Side-chain swaps in a minibinder against a GreA/GreB C-terminal domain protein

This site mixes two kinds of chemistry. Charged side chains, which are costly to remove from water unless they find a partner, lie right beside nonpolar ones, so a binder has to accommodate both on one surface. The target is a transcription elongation factor GreA/GreB C-terminal domain-containing protein from Pseudomonadota, and the binder is a helical miniprotein of 64 residues. All structures and binding outcomes here come from computation, and none has been measured.

Target sequence: MNVLSPTNAVRTLNELDHVRIAKLVDAGDAAHAQVQSLLDNADLLAPAEMPADVVTMRSRVRVAELTGADPREIVLSYPAEADAAQGHVSVLSPVGTGLLGMKAGEVAEWTLPDGRAAALRVQAVVFQPEASGDYLR

Starting binder sequence: MKILNKEEYIQTKKDYADIKEDHKDYGKIVKRKGQTAPRLQILDRLEELLFELKMEIEDYEANN

Structure prediction before any mutation:
């Protein structure tokens, strides 16, 4: 993601997710520049304080094109758990970084490898670990 | 949760190590940002989880 989303929303992350993601990011690795920027700029809350409509790690999220076309669900995942065939998208990927910390109703944006902009609407957070109380593992 | 086989045992030991590191790193956040009740509750829950995982690991090792 370029510096900040065009919506100018400051993203909110839970403190435990932040700790875990930070351990995956190699300093100076250009492939991690977008997630590093997100980590550096996010507002942090304790896991129990997270609003239920925010995309967090291991959340199941319904997304669609801005027109509402092609609705689908994804699970935001750590890299070791990623599985594109099952809709488990790595937080380190451009789309995963674009989704983390967004609220239901907002538009996530990211840059494709060829430099073009891409976007998806977050329609709903279908499952959030923080809301269910099961987020420590 | 009971460990049923060796592959679950190996995974549980890895989980224990990962959560132990999470506890250490989150402890640094608590020191830096303040010992609020929500943060202390997270530390307590991580400690409970670590204790539970350790007991499951030790039980498996005693029976295998």
């Amino acid at each position: 993601m370029n510096v900040l989303s065009p919506t100018n929303a400051v993203r909110t992350l839970n403190e435990l997710d932040h700790v875990r993601i930070a351990k995956l990011v190699d300093a100076g690795d250009a492939a991690h520049a977008q997630v590093q920027s997100l980590l550096d700029n996010a507002d942090l809350l304790a896991p129990a304080e997270m609003p239920a409509d925010v995309v967090t790690m291991r959340s199941r999220v319904r997304v669609a094109e801005l027109t509402g076309a092609d609705p689908r669900e994804i699970v935001l995942s750590y890299p070791a758990e990623a599985d594109a065939a099952q809709g488990h998208v790595s937080v380190l990927s451009p789309v995963g970084t674009g989704l983390l910390g967004m609220k239901a109703g907002e538009v996530a944006e990211w840059t494709l490898p060829d430099g073009r902009a891409a976007a998806l609407r977050v329609q709903a957070v279908v499952f959030q670990p923080e809301a269910s109380g099961d987020y420590l593992r | 949760m009971k460990i049923l086989n060796k592959e679950e045992y190996i995974q549980t030991k890895k989980d224990y190590a990962d959560i132990k590191e999470d506890h250490k790193d989150y402890g640094k956040i608590v020191k830096r940002k303040g010992q609020t009740a929500p943060r202390l509750q997270i530390l307590d829950r991580l400690e409970e989880l670590l204790f539970e995982l350790k007991m499951e690991i030790e039980d498996y090792e005693a029976n295998n």

In the starting model, the binder's first helix runs along the target helix bearing Glu15, Leu16, Val19, Arg20 and Lys23. Its second helix meets target Glu15, Pro47 and Glu49, along with the target's tail of Tyr135, Leu136 and Arg137. Each trial is made on and compared with the reference, meaning the best design so far, which is initially the starting binder.

Trial 1. Binder Pro38 to Val, in the second helix, has a negative predicted effect. Valine rests against target Glu49 as proline does, but binder Ile42 loses its packing on target Tyr135, and the salt bridge from binder Asp15 to target Arg137 disappears. Proline restricts the backbone near the start of this helix, so replacing it may shift the residues that follow. The reference stays.

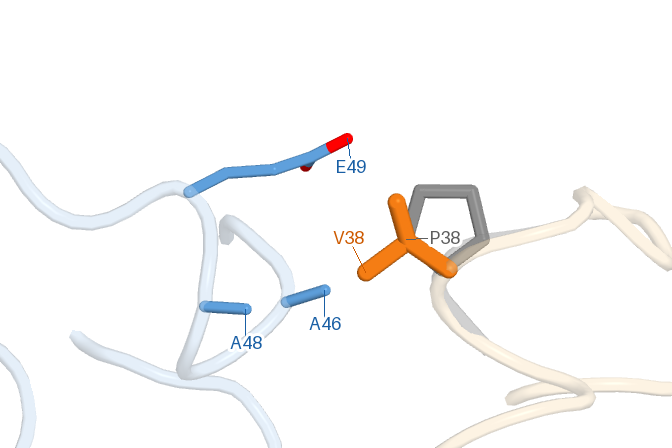
Binder Pro38 to Val, with the old side chain in gray, the new one in orange, and target Ala46, Ala48 and Glu49 in blue. Only one of the repeated predictions is pictured each time, with dashes for its possible hydrogen bonds; the discussion ignores those that don't recur across predictions.

Trial 2. The binder swaps Glu21 to Gln, Arg39 to Tyr, Leu46 to Lys and Leu53 to Ala are together predicted to be very harmful. The variant cannot be placed reliably on the target. In the reference, binder Glu21 lies against target Lys23, binder Arg39 pairs with target Glu15, binder Leu46 covers target Leu136, and binder Leu53 only grazes target Arg137. Removing a salt bridge and putting a charge against a leucine are both plausible costs, but their shares cannot be separated. None of the swaps is kept.

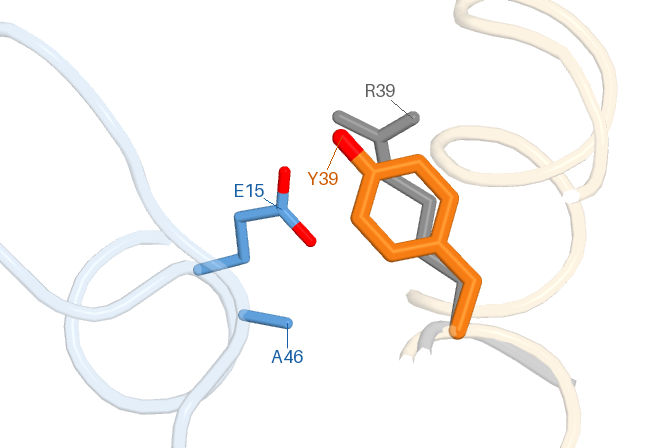
Binder Arg39 to Tyr, overlaid on the reference pose, near target Glu15 and Ala46.

Trial 3. With binder Tyr26 to Lys, in the first helix, the modelled interaction gets much weaker. Tyrosine lies against target Glu15 and hydrogen-bonds to it, whereas the lysine variant has no well-defined bound position. A positive charge might seem a natural partner for glutamate, but a flexible chain apparently cannot replace a rigid ring that holds a hydroxyl in place. Tyr26 remains.

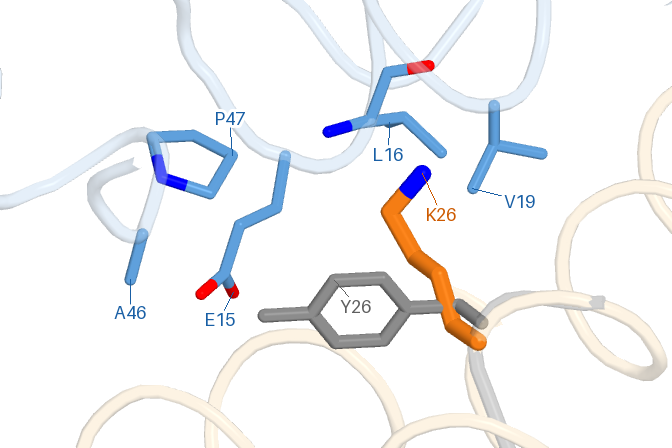
Binder Tyr26 to Lys, overlaid on the reference pose, among target Glu15, Leu16, Val19, Ala46 and Pro47.

Trial 4. Binder Pro38 to Ile is expected to give a weaker binder. Contact with target Glu49 survives, but binder Ile42 again comes away from target Tyr135. Valine and isoleucine share this loss, which suggests that proline's shape matters more here than added nonpolar bulk. The swap is dropped.

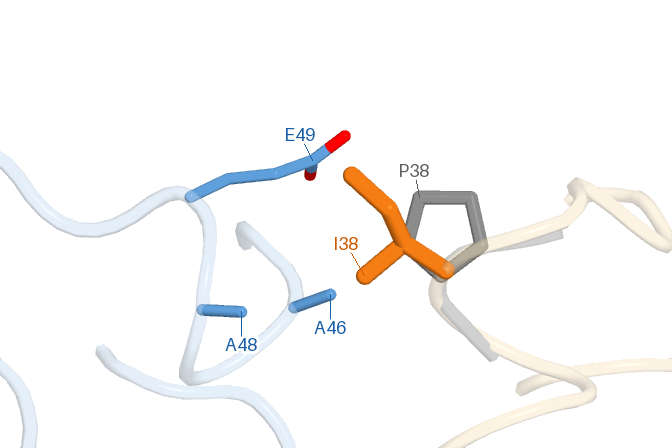
Binder Pro38 to Ile beside target Ala46, Ala48 and Glu49.

Trial 5. Binder Arg45 to Met, in the second helix, is predicted to be harmless, though it brings no gain. Methionine keeps arginine's packing against target Leu136 and gives up its hydrogen bond to target Tyr135. The salt bridge between binder Asp15 and target Arg137 also goes, so neither polar contact seems essential. The reference keeps Arg45.

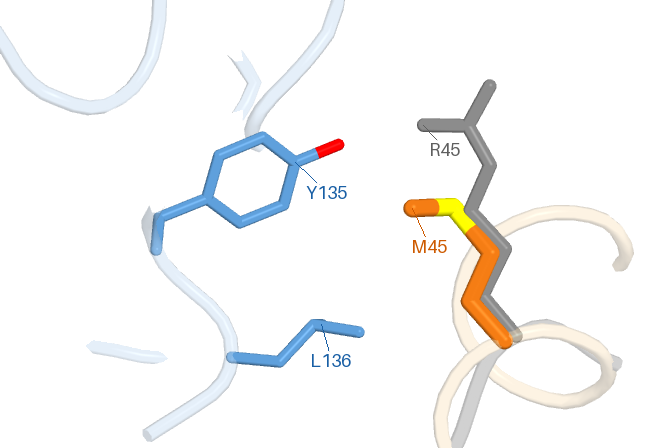
Binder Arg45 to Met beside target Tyr135 and Leu136.

Trial 6. For binder Asp18 to Tyr, Tyr26 to His, Ile29 to Asn and Arg45 to Val, the predicted effect is strongly negative. No dependable complex emerges, so only the old contacts offer clues. Binder Asp18 scarcely reaches target Lys23, and binder Arg45 has already proved replaceable by methionine. Suspicion therefore falls on losing the tyrosine's hydrogen bond to target Glu15 and on placing a polar amide where isoleucine covers target Val19, though no swap is isolated. The set is discarded.

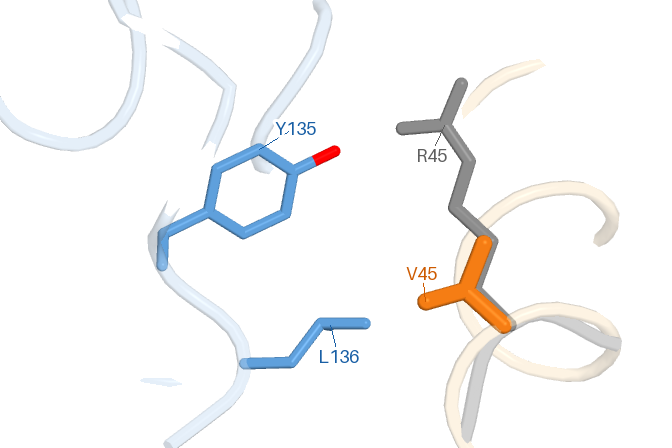
Binder Arg45 to Val, overlaid on the reference pose, near target Tyr135 and Leu136.

Trial 7. Binder Leu49 to Gln, in the second helix, makes the modelled interaction much weaker. Leucine sits against target Arg137, and with glutamine the binder's placement becomes uncertain. The target's tail may need a nonpolar surface here, or the leucine may steady the binder's own helices. The lost contact alone does not explain so large an effect. Leu49 is retained.

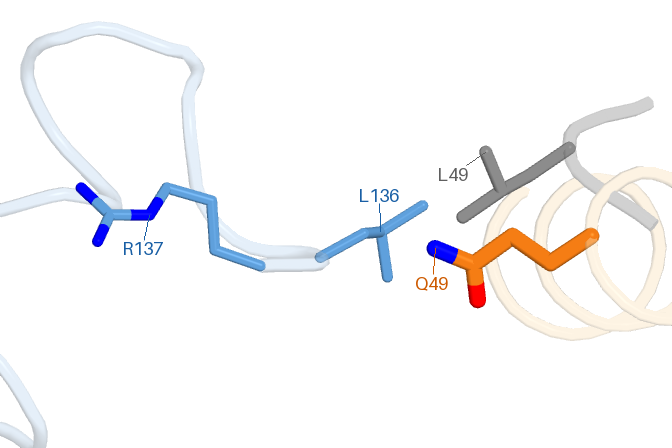
Binder Leu49 to Gln near target Leu136 and Arg137.

Trial 8. Binder Ile29 to Phe, in the first helix, has a positive predicted effect. The ring keeps isoleucine's contacts with target Glu15 and Val19 and extends to target Leu44. Binder Tyr26 also gains packing against target Leu16, while the bridge from binder Asp15 to target Arg137 is lost. The larger side chain probably helps by covering more of the nonpolar patch. This variant becomes the reference.

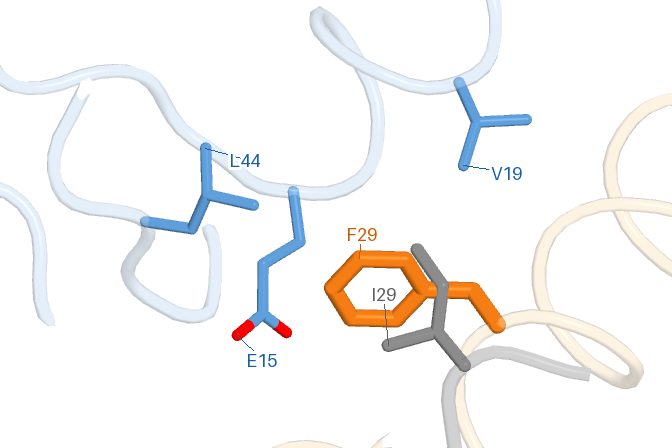
Binder Ile29 to Phe with target Glu15, Val19 and Leu44.

Trial 9. Binder Tyr26 to Ile is predicted to be very harmful. Isoleucine touches target Leu16 and Val19, but it neither hydrogen-bonds to target Glu15 nor lies against it, and binder Ile42 loses target Tyr135. Taken with the lysine result, this suggests that neither charge nor nonpolar contact alone replaces tyrosine's combination of ring and hydroxyl. The reference is unchanged.

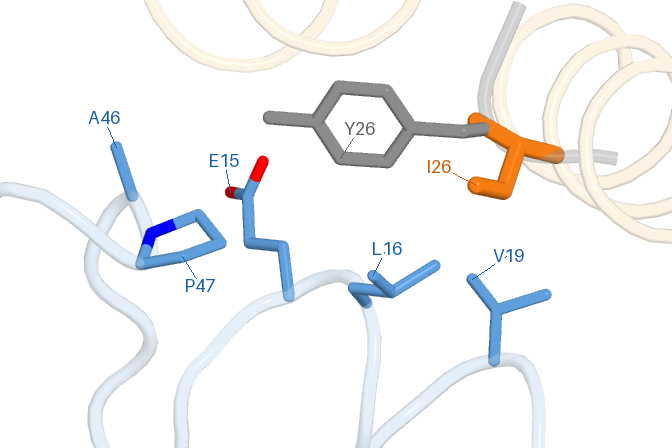
Binder Tyr26 to Ile among target Glu15, Leu16, Val19, Ala46 and Pro47.

Trial 10. With binder His23 to Phe, Thr36 to Ile, Leu46 to Phe and Glu48 to Lys, the design is expected to be a much weaker binder. It also sits differently on the target. Binder Phe23 reaches target Val19, where histidine has no lasting contact, and binder position 46 moves from target Leu136 to target Glu15 and Leu16. Binder positions 36, in the loop, and 48 make no stable target contact before or after. The new rings may favor a poorer arrangement, but no single swap can be blamed. All four are dropped.

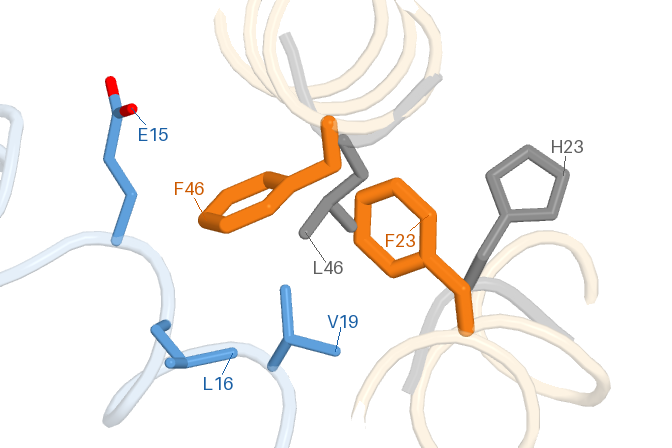
Binder Leu46 to Phe and His23 to Phe, with the reference binder overlaid on the variant's pose, near target Glu15, Leu16 and Val19.

Trial 11. Combining binder Tyr26 to Leu, Pro38 to Lys, Arg39 to Asn and Leu53 to Trp has a strongly negative predicted effect. The model finds no convincing way to seat this variant. The swaps remove the tyrosine and arginine that engage target Glu15, which is a likely cause. Any benefit from a lysine near target Glu49 or a tryptophan near target Arg137 is not enough to compensate. Nothing is carried forward.

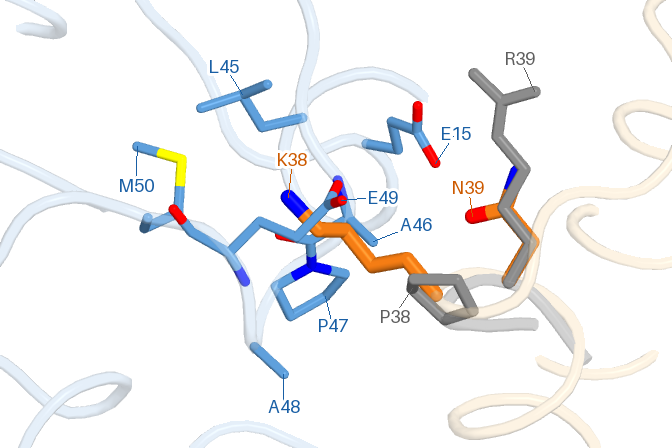
Binder Pro38 to Lys and Arg39 to Asn, overlaid on the reference pose, with target Glu15 and Leu45 through Met50.

Trial 12. With binder Ile19 to Tyr, Arg45 to Gln, Leu46 to Phe and Ala62 to Lys, the modelled interaction gets stronger. Binder Tyr19 settles against target Leu136, which isoleucine only brushes, and binder Phe46 spans target Leu16 and Leu136. Binder Gln45 keeps contact with target Leu136 without the hydrogen bond to target Tyr135, while binder position 62 stays off the interface. Binder Asp22 and Asp25 lose their packing on target Leu16 and Val19, respectively. Better burial of the target leucines plausibly explains the gain, but the credit belongs to the set, especially as Phe46 also appears in trial 10. All four swaps enter the new reference.

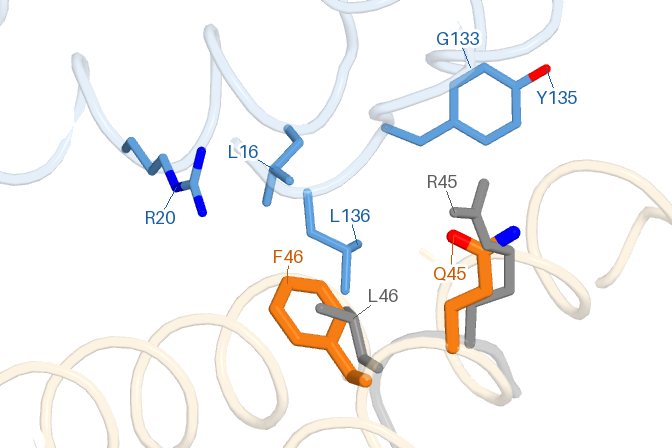
Binder Arg45 to Gln and Leu46 to Phe with target Leu16, Arg20, Gly133, Tyr135 and Leu136.

Trial 13. Binder Arg39 to Thr, in the second helix, is expected to give a much weaker binder. Arginine forms a salt bridge with target Glu15, whereas the short, neutral threonine hardly reaches target Glu15 or Ala46. Binder Lys33 pairs with the glutamate instead, without rescuing the design. The position and geometry of the positive charge therefore seem to matter. Arg39 stays.

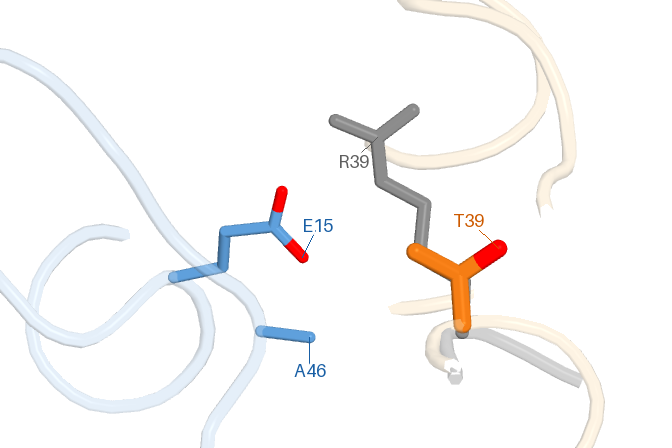
Binder Arg39 to Thr near target Glu15 and Ala46.

Trial 14. Binder Tyr19 to Glu, Asp25 to Glu, Phe29 to Tyr and Gln45 to Phe are jointly predicted to be very harmful. Several new contacts look attractive: binder Glu19 pairs with target Arg20, binder Tyr29 adds a hydrogen bond to target Glu15, and binder Phe45 adds packing on target Tyr135. However, binder position 19 no longer covers target Leu136, and binder Glu25 touches target Lys23 without aspartate's salt bridge. These losses may outweigh the gains, though the contacts do not settle the cause. The reference stands.

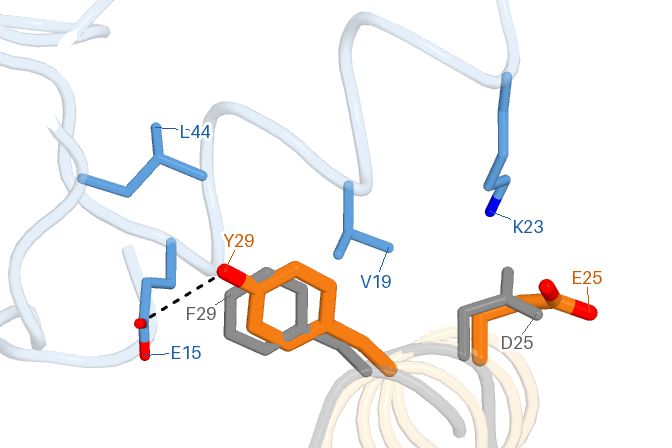
Binder Phe29 to Tyr and Asp25 to Glu with target Glu15, Val19, Lys23 and Leu44.

Trial 15. Binder Glu7 to Lys, early in the first helix, leaves the modelled interaction about the same. Neither side chain makes a lasting contact with the target, which probably explains why a charge reversal is tolerated. The swap is not adopted.

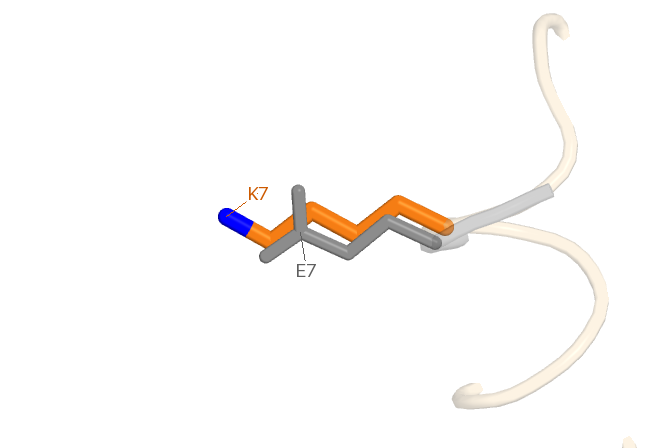
Binder Glu7 to Lys, with no target residue near enough to be drawn.

Trial 16. For binder Asp22 to Ala, Asp25 to Ile, Phe29 to Val and Pro38 to Thr, the predicted effect is strongly negative. The variant has no trustworthy bound arrangement. In the reference, binder Asp22 pairs with target Arg20 and Lys23, and binder Asp25 also pairs with that lysine. The swaps remove these charges, shrink the side chain that reaches target Leu44, and replace the proline beside target Glu49. Any of these changes could contribute, and none is kept.

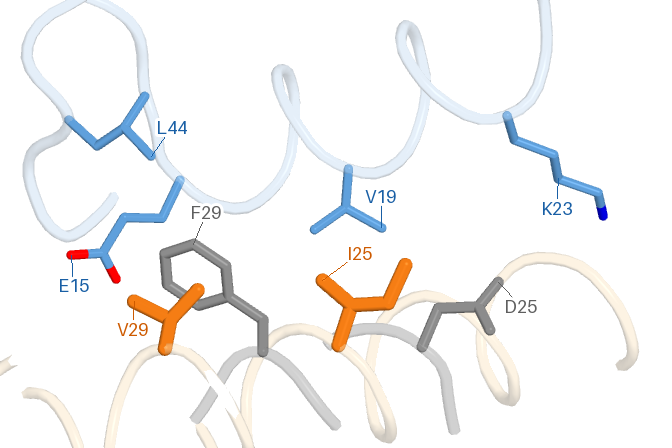
Binder Phe29 to Val and Asp25 to Ile, overlaid on the reference pose, with target Glu15, Val19, Lys23 and Leu44.

The best design overall is the reference from trial 12, carrying Ile19 to Tyr, Ile29 to Phe, Arg45 to Gln, Leu46 to Phe and Ala62 to Lys. It is expected to be a much stronger binder than the start, and its interface is predicted with confidence.

Final binder sequence: MKILNKEEYIQTKKDYADYKEDHKDYGKFVKRKGQTAPRLQILDQFEELLFELKMEIEDYEKNN

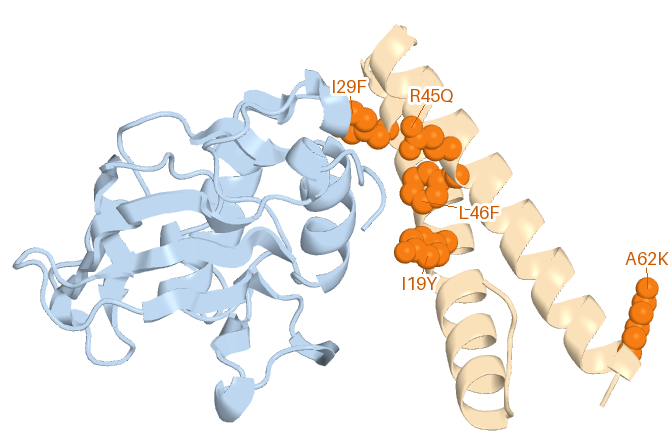
The whole final complex, with the target in pale blue, the binder in pale orange, and side chains that differ from the start as orange spheres.

Against this target, the predictions favor a binder that pairs the charged residues precisely and covers the nonpolar ones beside them. Single swaps give the clearest support to binder Tyr26 and Arg39 as partners for target Glu15, and to binder Phe29 across target Val19 and Leu44. They also support binder Pro38 beside target Glu49, and binder Leu49 against the target's tail, where it meets Leu136 in the final model.

Grouped swaps give less certain support to aromatic rings at binder positions 19 and 46 around target Leu136, and to aspartates at binder positions 22 and 25 facing the basic patch of target Arg20 and Lys23. Binder Glu21 also pairs with that lysine in the final model. Binder position 45 appears to need no hydrogen bond, and binder position 7 accepts either charge.

The predictions disfavor lysine or an aliphatic side chain at binder position 26, a short neutral residue at 39, a branched replacement for the proline at 38, and a polar amide at 49. They also caution against trading established packing and salt bridges for new contacts, however attractive each looks alone.